# Reshaping a minibinder for a DUF7768 protein

The target was a bacterial DUF7768 domain-containing protein.

Target sequence: MKPVYIAHPLRGNVDKNIESITAICEEIHEQGEVIPFSPIHAFGFVNPVGDQTLVMKYCLMLLLKAEELWVYGDWQQSEGCCIEVGYARSAGIPIKFMGGMMS

Starting minibinder: MSKKERIKRKLFEAFEMMLEALKSGEASKEYLARIIEELIKNPTPEEKRALKNFFKSLLKAFKNSNGRELFKVSDERRKEMLELFKKIIKILEQ

In silico complex, binder last:
């Protein structure tokens, strides 16, 4: 079962974004085909509206170990998602642009 | 170490150096000299292309982060970083 890094916007409407990525990860888990890693859930103890410099470093270190990057939501408007996508493209990590998979 | 793993490591090193520049207050000129010396001295063609593409992605990400900025830095520092990315990309194109 391959590890998959789940990228989703957080900043903006934080509560709505967390609801969205939580539902997405629940569906992925129910399918049971990949190991979903959500940095939003993993680092939920960090203030989402504060400085995210160190969290972003952690995220890229973990993305290095993922076999794929799956991208959800309005990622082009998210600085964090754009960095993750840019890193994966440059590093040759396969990317899937999934949209907002809720159901 | 495989060629893919070397590229992943170089890209991560580039990201770490960017983060240091954001936090240190180091002048853009000194940071650029260090980037040139440490990251882009004698790269393979694949490494050069990957670094260039990554800095282009960083440039795009920093330009489009209106109102939802991930890195809490002054507008002045953000402008400095954008100019730094442009200079690095230009060097990598040579």
């Amino acid at each position: 079962m391959k590890p998959v890094y789940i990228a989703h916007p957080l900043r903006g409407n934080v509560d709505k974004n967390i609801e969205s990525i939580t539902a997405i990860c629940e569906e992925i888990h129910e399918q049971g085909e990949v190991i979903p890693f959500s940095p939003i859930h993993a680092f939920g103890f960090v203030n989402p509206v504060g400085d995210q410099t160190l969290v972003m470093k952690y995220c890229l270190m973990l993305l290095l170990k993922a076999e794929e990057l799956w991208v959800y939501g309005d990622w082009q408007q998210s600085e964090g998602c754009c960095i993750e996508v840019g890193y994966a493209r440059s590093a040759g990590i396969p990317i899937k642009f999934m949209g907002g998979m809720m159901s | 170490m495989s060629k893919k793993e070397r590229i992943k490591r170089k890209l991560f090193e580039a990201f770490e150096m960017m983060l240091e520049a954001l936090k240190s207050g180091e002048a853009s000129k000194e940071y650029l000299a260090r980037i040139i010396e440490e990251l882009i001295k004698n790269p393979t063609p694949e490494e050069k292309r990957a670094l260039k593409n990554f800095f282009k992605s960083l440039l795009k990400a920093f330009k489009n982060s209106n109102g939802r900025e991930l890195f809490k830095v002054s507008d002045e520092r953000r402008k400095e970083m954008l100019e730094l990315f442009k200079k690095i990309i230009k060097i990598l194109e040579q």

Every structure and binding outcome here was computed, and none was measured.

## Helix 1 and its aromatic neighbors

In the first trial, predicted binding after Phe15Leu/Glu16Tyr/Leu19Phe was far weaker. Originally, the binder's Phe15 lay against the target's Met56, Lys57, Leu60 and Ile83, Glu16 formed a salt bridge with Lys57, and Leu19 touched Thr53 and Lys57. The variant had no reliable placement, perhaps because it shrank a central ring, removed a charge and added bulk all at once.

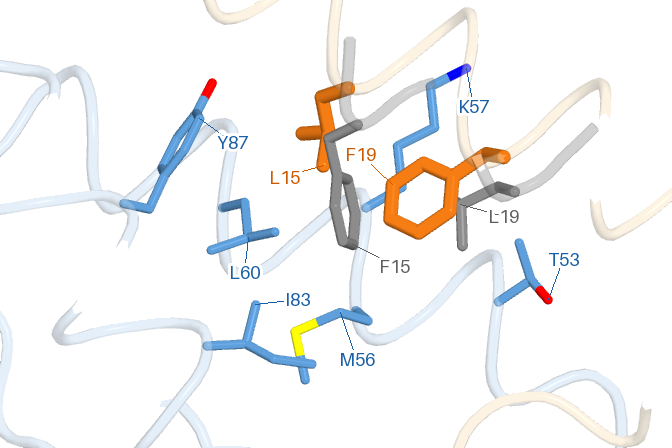
Phe15Leu and Leu19Phe near the target's Thr53, Met56, Lys57 and Leu60, with old side chains gray, new ones orange and target residues blue. Throughout, dashed lines are the polar contacts of just the one model drawn; the text follows the consensus of the predictions, so the two can differ.

Next came Phe15Met/Phe71Tyr, which badly hurt modelled binding. Met15 kept the target's Lys57 and Leu60 but lost Met56 and Ile83. On helix 4, Phe71 had touched Thr53, Met56 and Ile83, whereas Tyr71 hydrogen-bonded to Asp51 and Thr53. The new polar bonds apparently could not replace the hydrophobic contact.

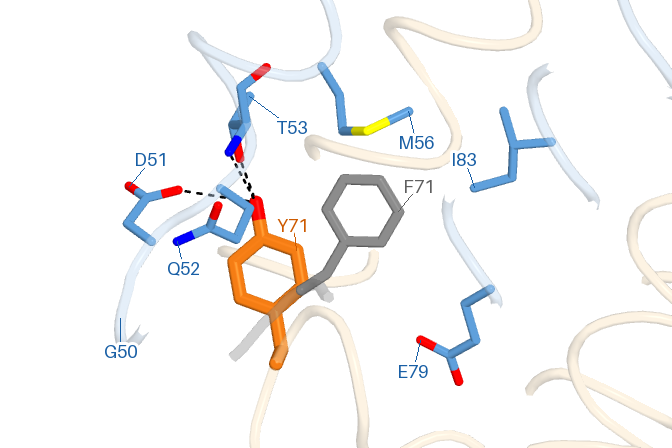
Phe71Tyr with the target's Asp51, Thr53, Met56 and Ile83.

According to the prediction, Phe12His/Leu58His made the binder much worse at holding the target, leaving its position uncertain. Phe12 had rested on the target's Lys57, Leu60 and Met61, and Leu58, on helix 3, on Ile83. Histidine was probably too polar for one or both sites.

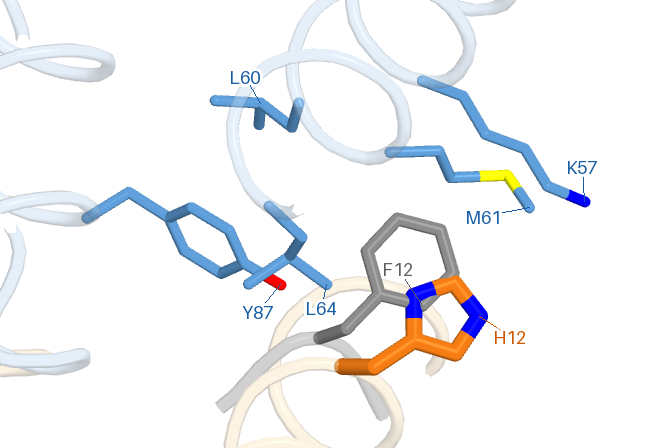
Phe12His beside the target's Lys57, Leu60 and Met61.

Phe12Val/Leu58Gln/Phe71Lys likely bound far more loosely than the current lead, still the starting design. No dependable complex emerged. Besides shortening residue 12, it put an amide and a charge where two hydrophobic side chains had covered the target's Ile83.

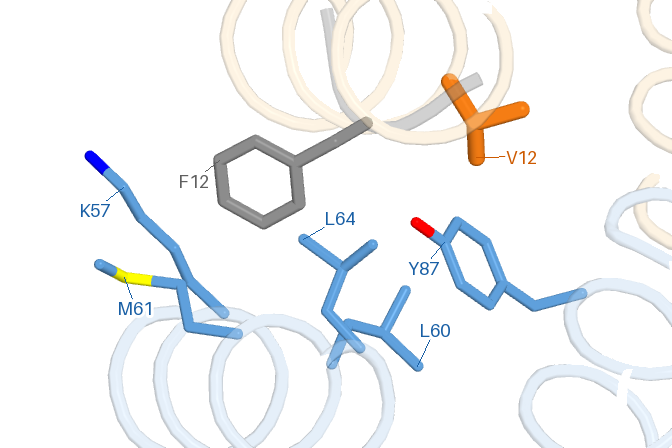
Phe12Val overlaid on the earlier design's pose, near the target's Lys57, Leu60 and Met61.

## Helices 3 and 4 and the central patch

Computed binding after Asn53Leu/Leu58Asp/Leu70Lys was far weaker, with no trustworthy arrangement. The binder's Asn53 had only grazed the target's Ser90. Leu70 had done more, touching Gln52 and Met56 while its backbone hydrogen-bonded to Gln52 and Glu79. Charges at 58 and 70 plausibly cost the most, since burying a charge means stripping away its water.

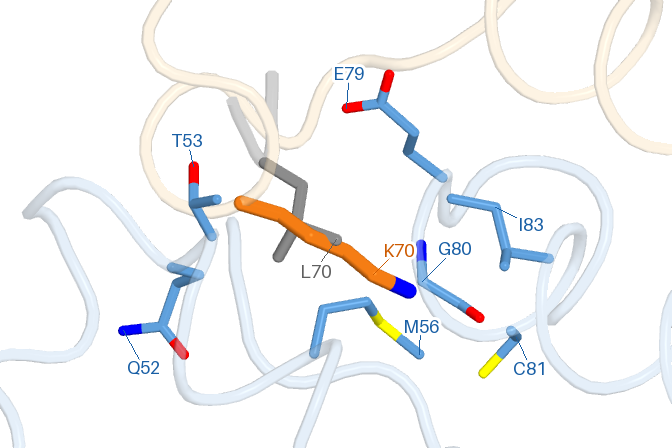
Leu70Lys overlaid on the earlier design's pose, near the target's Gln52, Met56 and Glu79.

Leu58Pro/Arg68Met was evaluated next and greatly hurt predicted binding. Arg68 had leaned on the target's Arg11 and Gly12, but the variant could not be placed with confidence. Proline lacks the backbone hydrogen a helix needs, so it may have distorted helix 3.

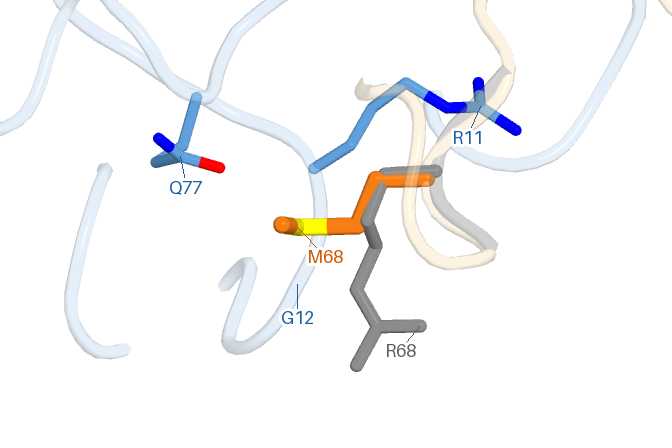
Arg68Met near the target's Arg11 and Gly12.

Leu19Asp/Phe54Gln/Leu70Phe made the binder much worse at holding the target in the model, which offered no clear binding mode. Phe54 had covered the target's Gly86 and Tyr87, with a backbone hydrogen bond to Ser90. Making both 19 and 54 polar could explain the loss, so Phe70 could not be judged separately.

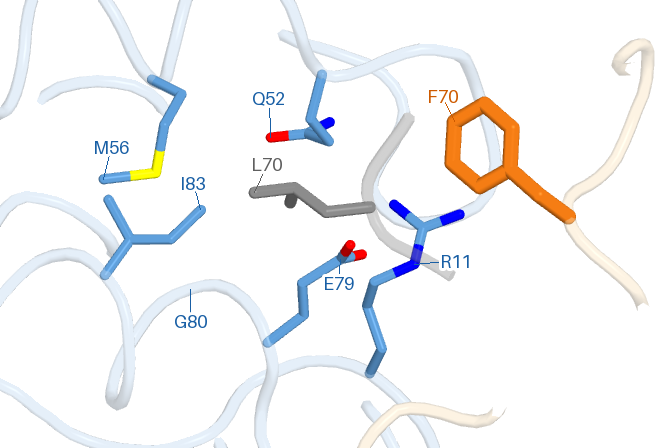
Leu70Phe overlaid on the earlier design's pose, near the target's Gln52, Met56 and Glu79.

Phe15Tyr/Phe71Tyr was predicted to bind more loosely than the current lead. Tyr15 kept the target's Met56, Lys57 and Leu60, but both it and Leu58 lost Ile83. Tyr71 traded Met56 for Glu79. The setback was milder than with Phe15Met/Phe71Tyr, which differed only at 15, suggesting that a ring suited that site better than a flexible chain.

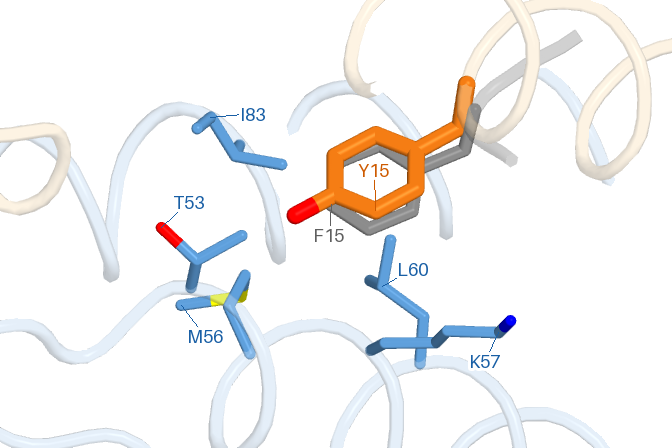
Phe15Tyr among the target's Met56, Lys57, Leu60 and Ile83.

## Helices 1 and 4 at the flanks

Predicted binding after Lys8Glu/Phe62Tyr/Leu70Tyr was far weaker, and the complex was too uncertain to read. Lys8 had touched the target's Leu64 and made a backbone hydrogen bond to Tyr87, while Phe62 only skimmed Glu79. The charge reversal at 8 was one possible cause among the three changes.

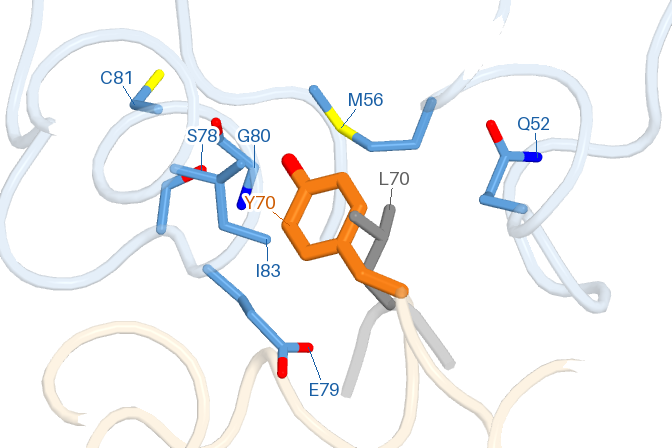
Leu70Tyr overlaid on the earlier design's pose, near the target's Gln52, Met56, Glu79 and Gly80.

Phe12Leu/Leu70Tyr helped modelled binding and became the current lead. Leu12 kept only the target's Met61 from its predecessor's contacts. Tyr70 gave up the backbone bond with Gln52 but spread across Gln52, Met56, Glu79 and Gly80, and Lys8 gained a hydrogen bond to Leu64's backbone. A broad ring may suit a surface beside glycine, which has no side chain to obstruct it. Neither substitution was isolated, but Tyr70 alone was unlikely to explain the previous trial's loss.

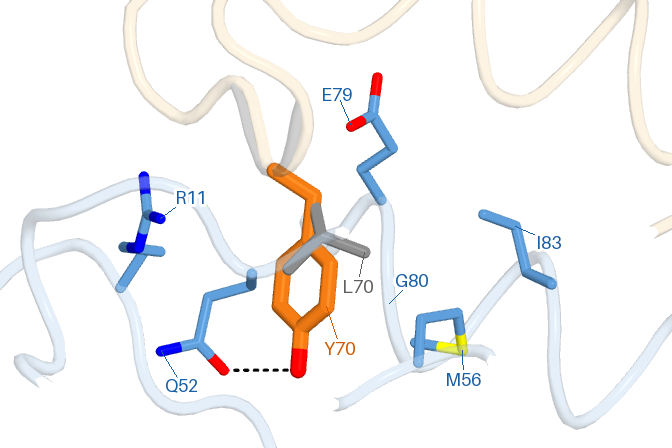
Leu70Tyr with the target's Gln52, Met56, Glu79 and Gly80.

According to the prediction, Ile7Met/Leu58Phe/Tyr70Leu left the binder much worse at holding the target. Residue 7 stayed marginal near the target's Ser90, and Phe58 still touched Ile83. Leu70 regained the Gln52 backbone bond but lost Met56 and Gly80. Leu12 also left Met61 and Phe15 left Ile83, hinting at a wider disturbance.

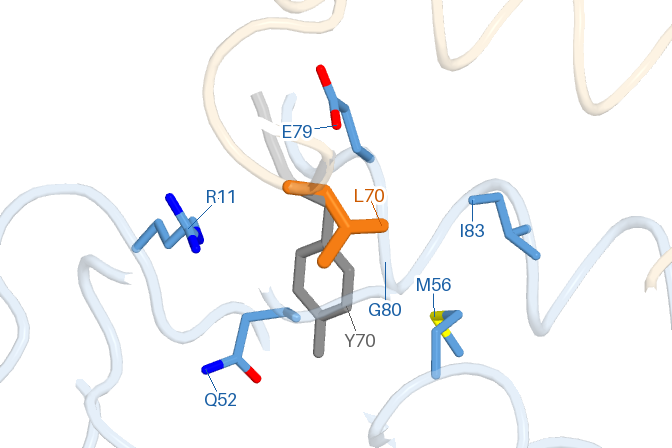
Tyr70Leu with the target's Gln52, Met56, Glu79 and Gly80.

Leu12Val/Phe71Tyr likely bound far more loosely than the current lead, with no convincing placement. There, Leu12 had reached the target's Met61, and Phe71 had touched Thr53, Glu79 and Ile83. Valine is shorter and less comfortable in helices, while tyrosine adds a hydroxyl that needs a partner. Either could have mattered.

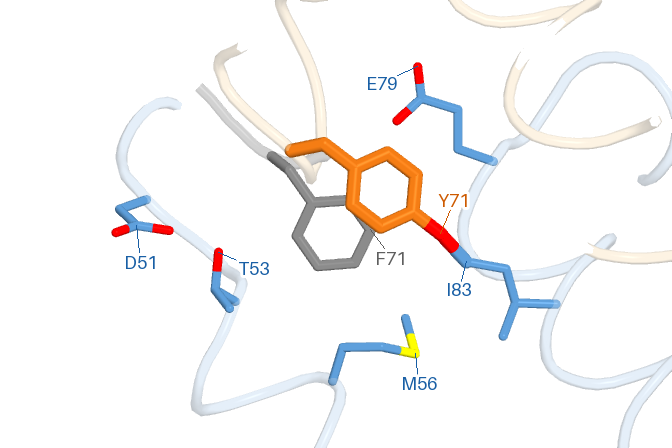
Phe71Tyr near the target's Thr53, Glu79 and Ile83.

## The rim and the face of helix 3

Computed binding after Met17Leu/Ser57Ala/Lys72Gly was stronger, and all three were carried forward. Residue 17 had no stable target contact either way, and loop residue 72 went from brushing the target's Val49 to brushing Asp51. Ala57 sat against Gly86 as serine had, though alanine favors helices more. Elsewhere, the binder's Phe15 picked up Lys57, Ala61 met Ile83 and Glu69 formed a salt bridge with Arg11, while Tyr70 lost its backbone bond to Glu79. The benefit may have been indirect.

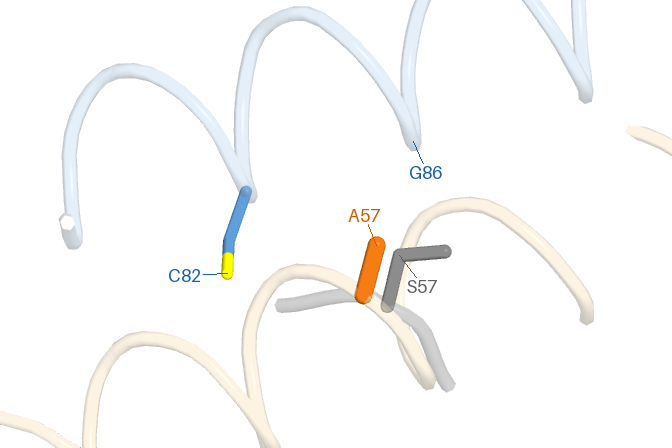
Ser57Ala beside the target's Cys82 and Gly86.

The trial of Leu12Glu/Glu16Leu badly hurt predicted binding. Glu12 hardly reached the target's Met61, Leu64 and Tyr87, and Leu16 touched Lys57 without the salt bridge. Moving the negative charge from a lysine partner to a hydrophobic patch was probably doubly costly.

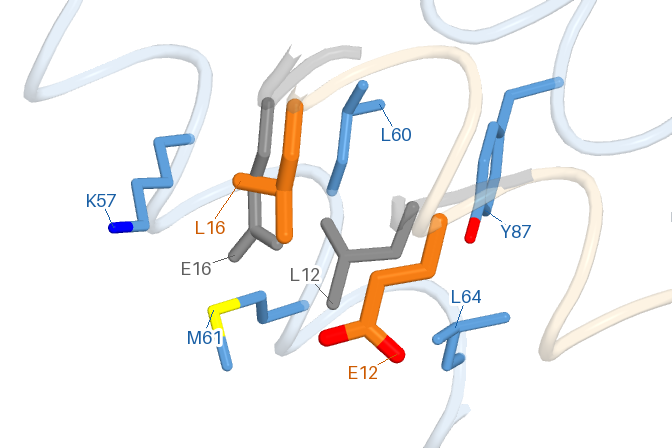
Leu12Glu and Glu16Leu near the target's Lys57, Met61, Leu64 and Tyr87.

In the model, Leu19Ile/Glu26Met/Ala50Ser made the binder much worse at holding the target. Ile19 still touched the target's Thr53 and Lys57, and residue 26 remained without a steady partner. Ala50 had nestled against Ser90 with a backbone hydrogen bond, while Ser50 only hydrogen-bonded to that residue's backbone. These small differences did not explain so large a drop.

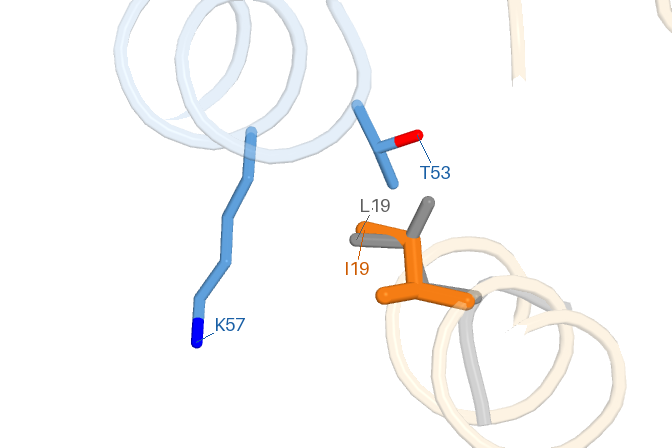
Leu19Ile beside the target's Thr53 and Lys57.

Ile36Lys/Ala61Val/Leu84Asp was predicted to bind more tightly and became the current lead. Binder residues 36 and 84 made no lasting target contact before or after. Ala61 had touched only the target's Ile83, whereas Val61 also reached Glu79 and Cys82, although Ala57 slipped off Gly86. Valine may have filled spare room, but the other two substitutions could have contributed through the fold.

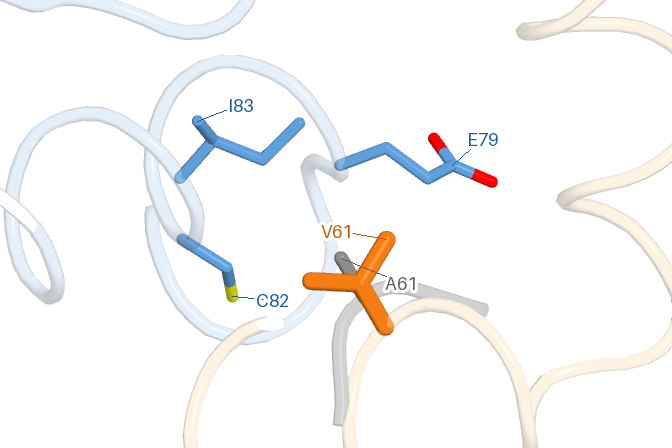
Ala61Val with the target's Glu79, Cys82 and Ile83.

Predicted binding after Asn53Ile/Asn66Ser/Lys87Arg was about the same, so these substitutions were not kept. Residues 53 and 66 had been marginal, but Ile53 now lay against the target's Arg89 and Ser90, and Ser66 hydrogen-bonded to Glu79. The binder's Arg87, like the lysine, had no steady target contact. Losing the Phe54 backbone bond to Ser90 and the Glu69 salt bridge to Arg11 may have offset the gains.

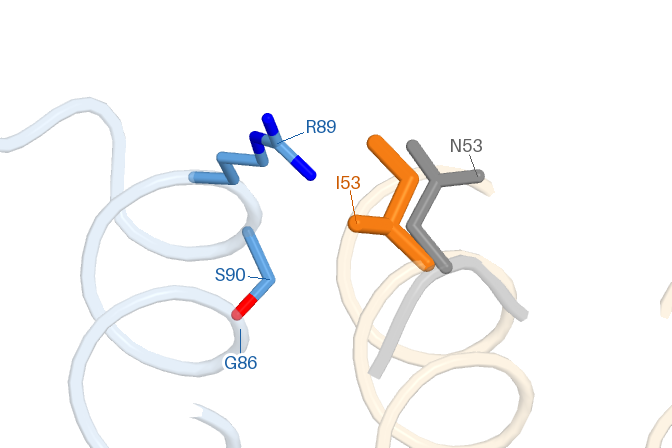
Asn53Ile near the target's Gly86, Arg89 and Ser90.

## The whole interface

The best design carried Phe12Leu/Met17Leu/Ile36Lys/Ser57Ala/Ala61Val/Leu70Tyr/Lys72Gly/Leu84Asp. It was predicted to bind far better than the start, with a confidently modelled interface.

Final sequence: MSKKERIKRKLLEAFELMLEALKSGEASKEYLARIKEELIKNPTPEEKRALKNFFKALLKVFKNSNGREYFGVSDERRKEMLEDFKKIIKILEQ

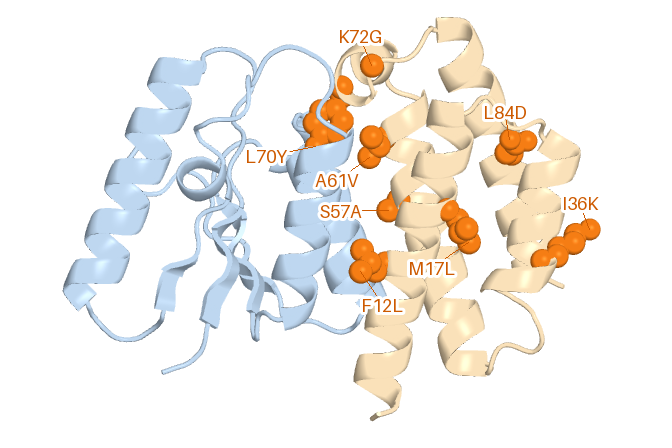
The final complex, with the target pale blue, the binder pale orange and side chains that differ from the start as orange spheres.

The predictions favor hydrophobic cover over two target helices. On binder helix 1, that means Leu11 against the target's Tyr87, Ser90 and Ala91, Leu12 against Leu60, Met61 and Leu64, Phe15 across Met56, Lys57, Leu60 and Ile83, and Leu19 on Thr53. Helix 3 supplies a ring at 54 over Gly86 and Tyr87 and a compact valine at 61 beside Cys82 and Ile83. Helix 4 supplies a broad tyrosine at 70, spanning Gln52, Met56, Glu79 and Gly80, and a phenylalanine at 71 on Thr53.

Around this core, they favor polar partners: the binder's Lys4 and Lys8 hydrogen-bonding to the backbones of the target's Gly92 and Leu64, Lys23 pairing with Asp51, and Glu69 with Arg11.

They disfavor polar side chains or valine at binder position 12, and any of the tested replacements for Phe15, Leu19, Leu58 or Phe71. Because substitutions always came in groups, these cautions rest on recurring patterns. Extra hydrogen bonds were no guarantee of better predicted binding, especially when hydrophobic cover of the target's Met56 and Ile83 was lost.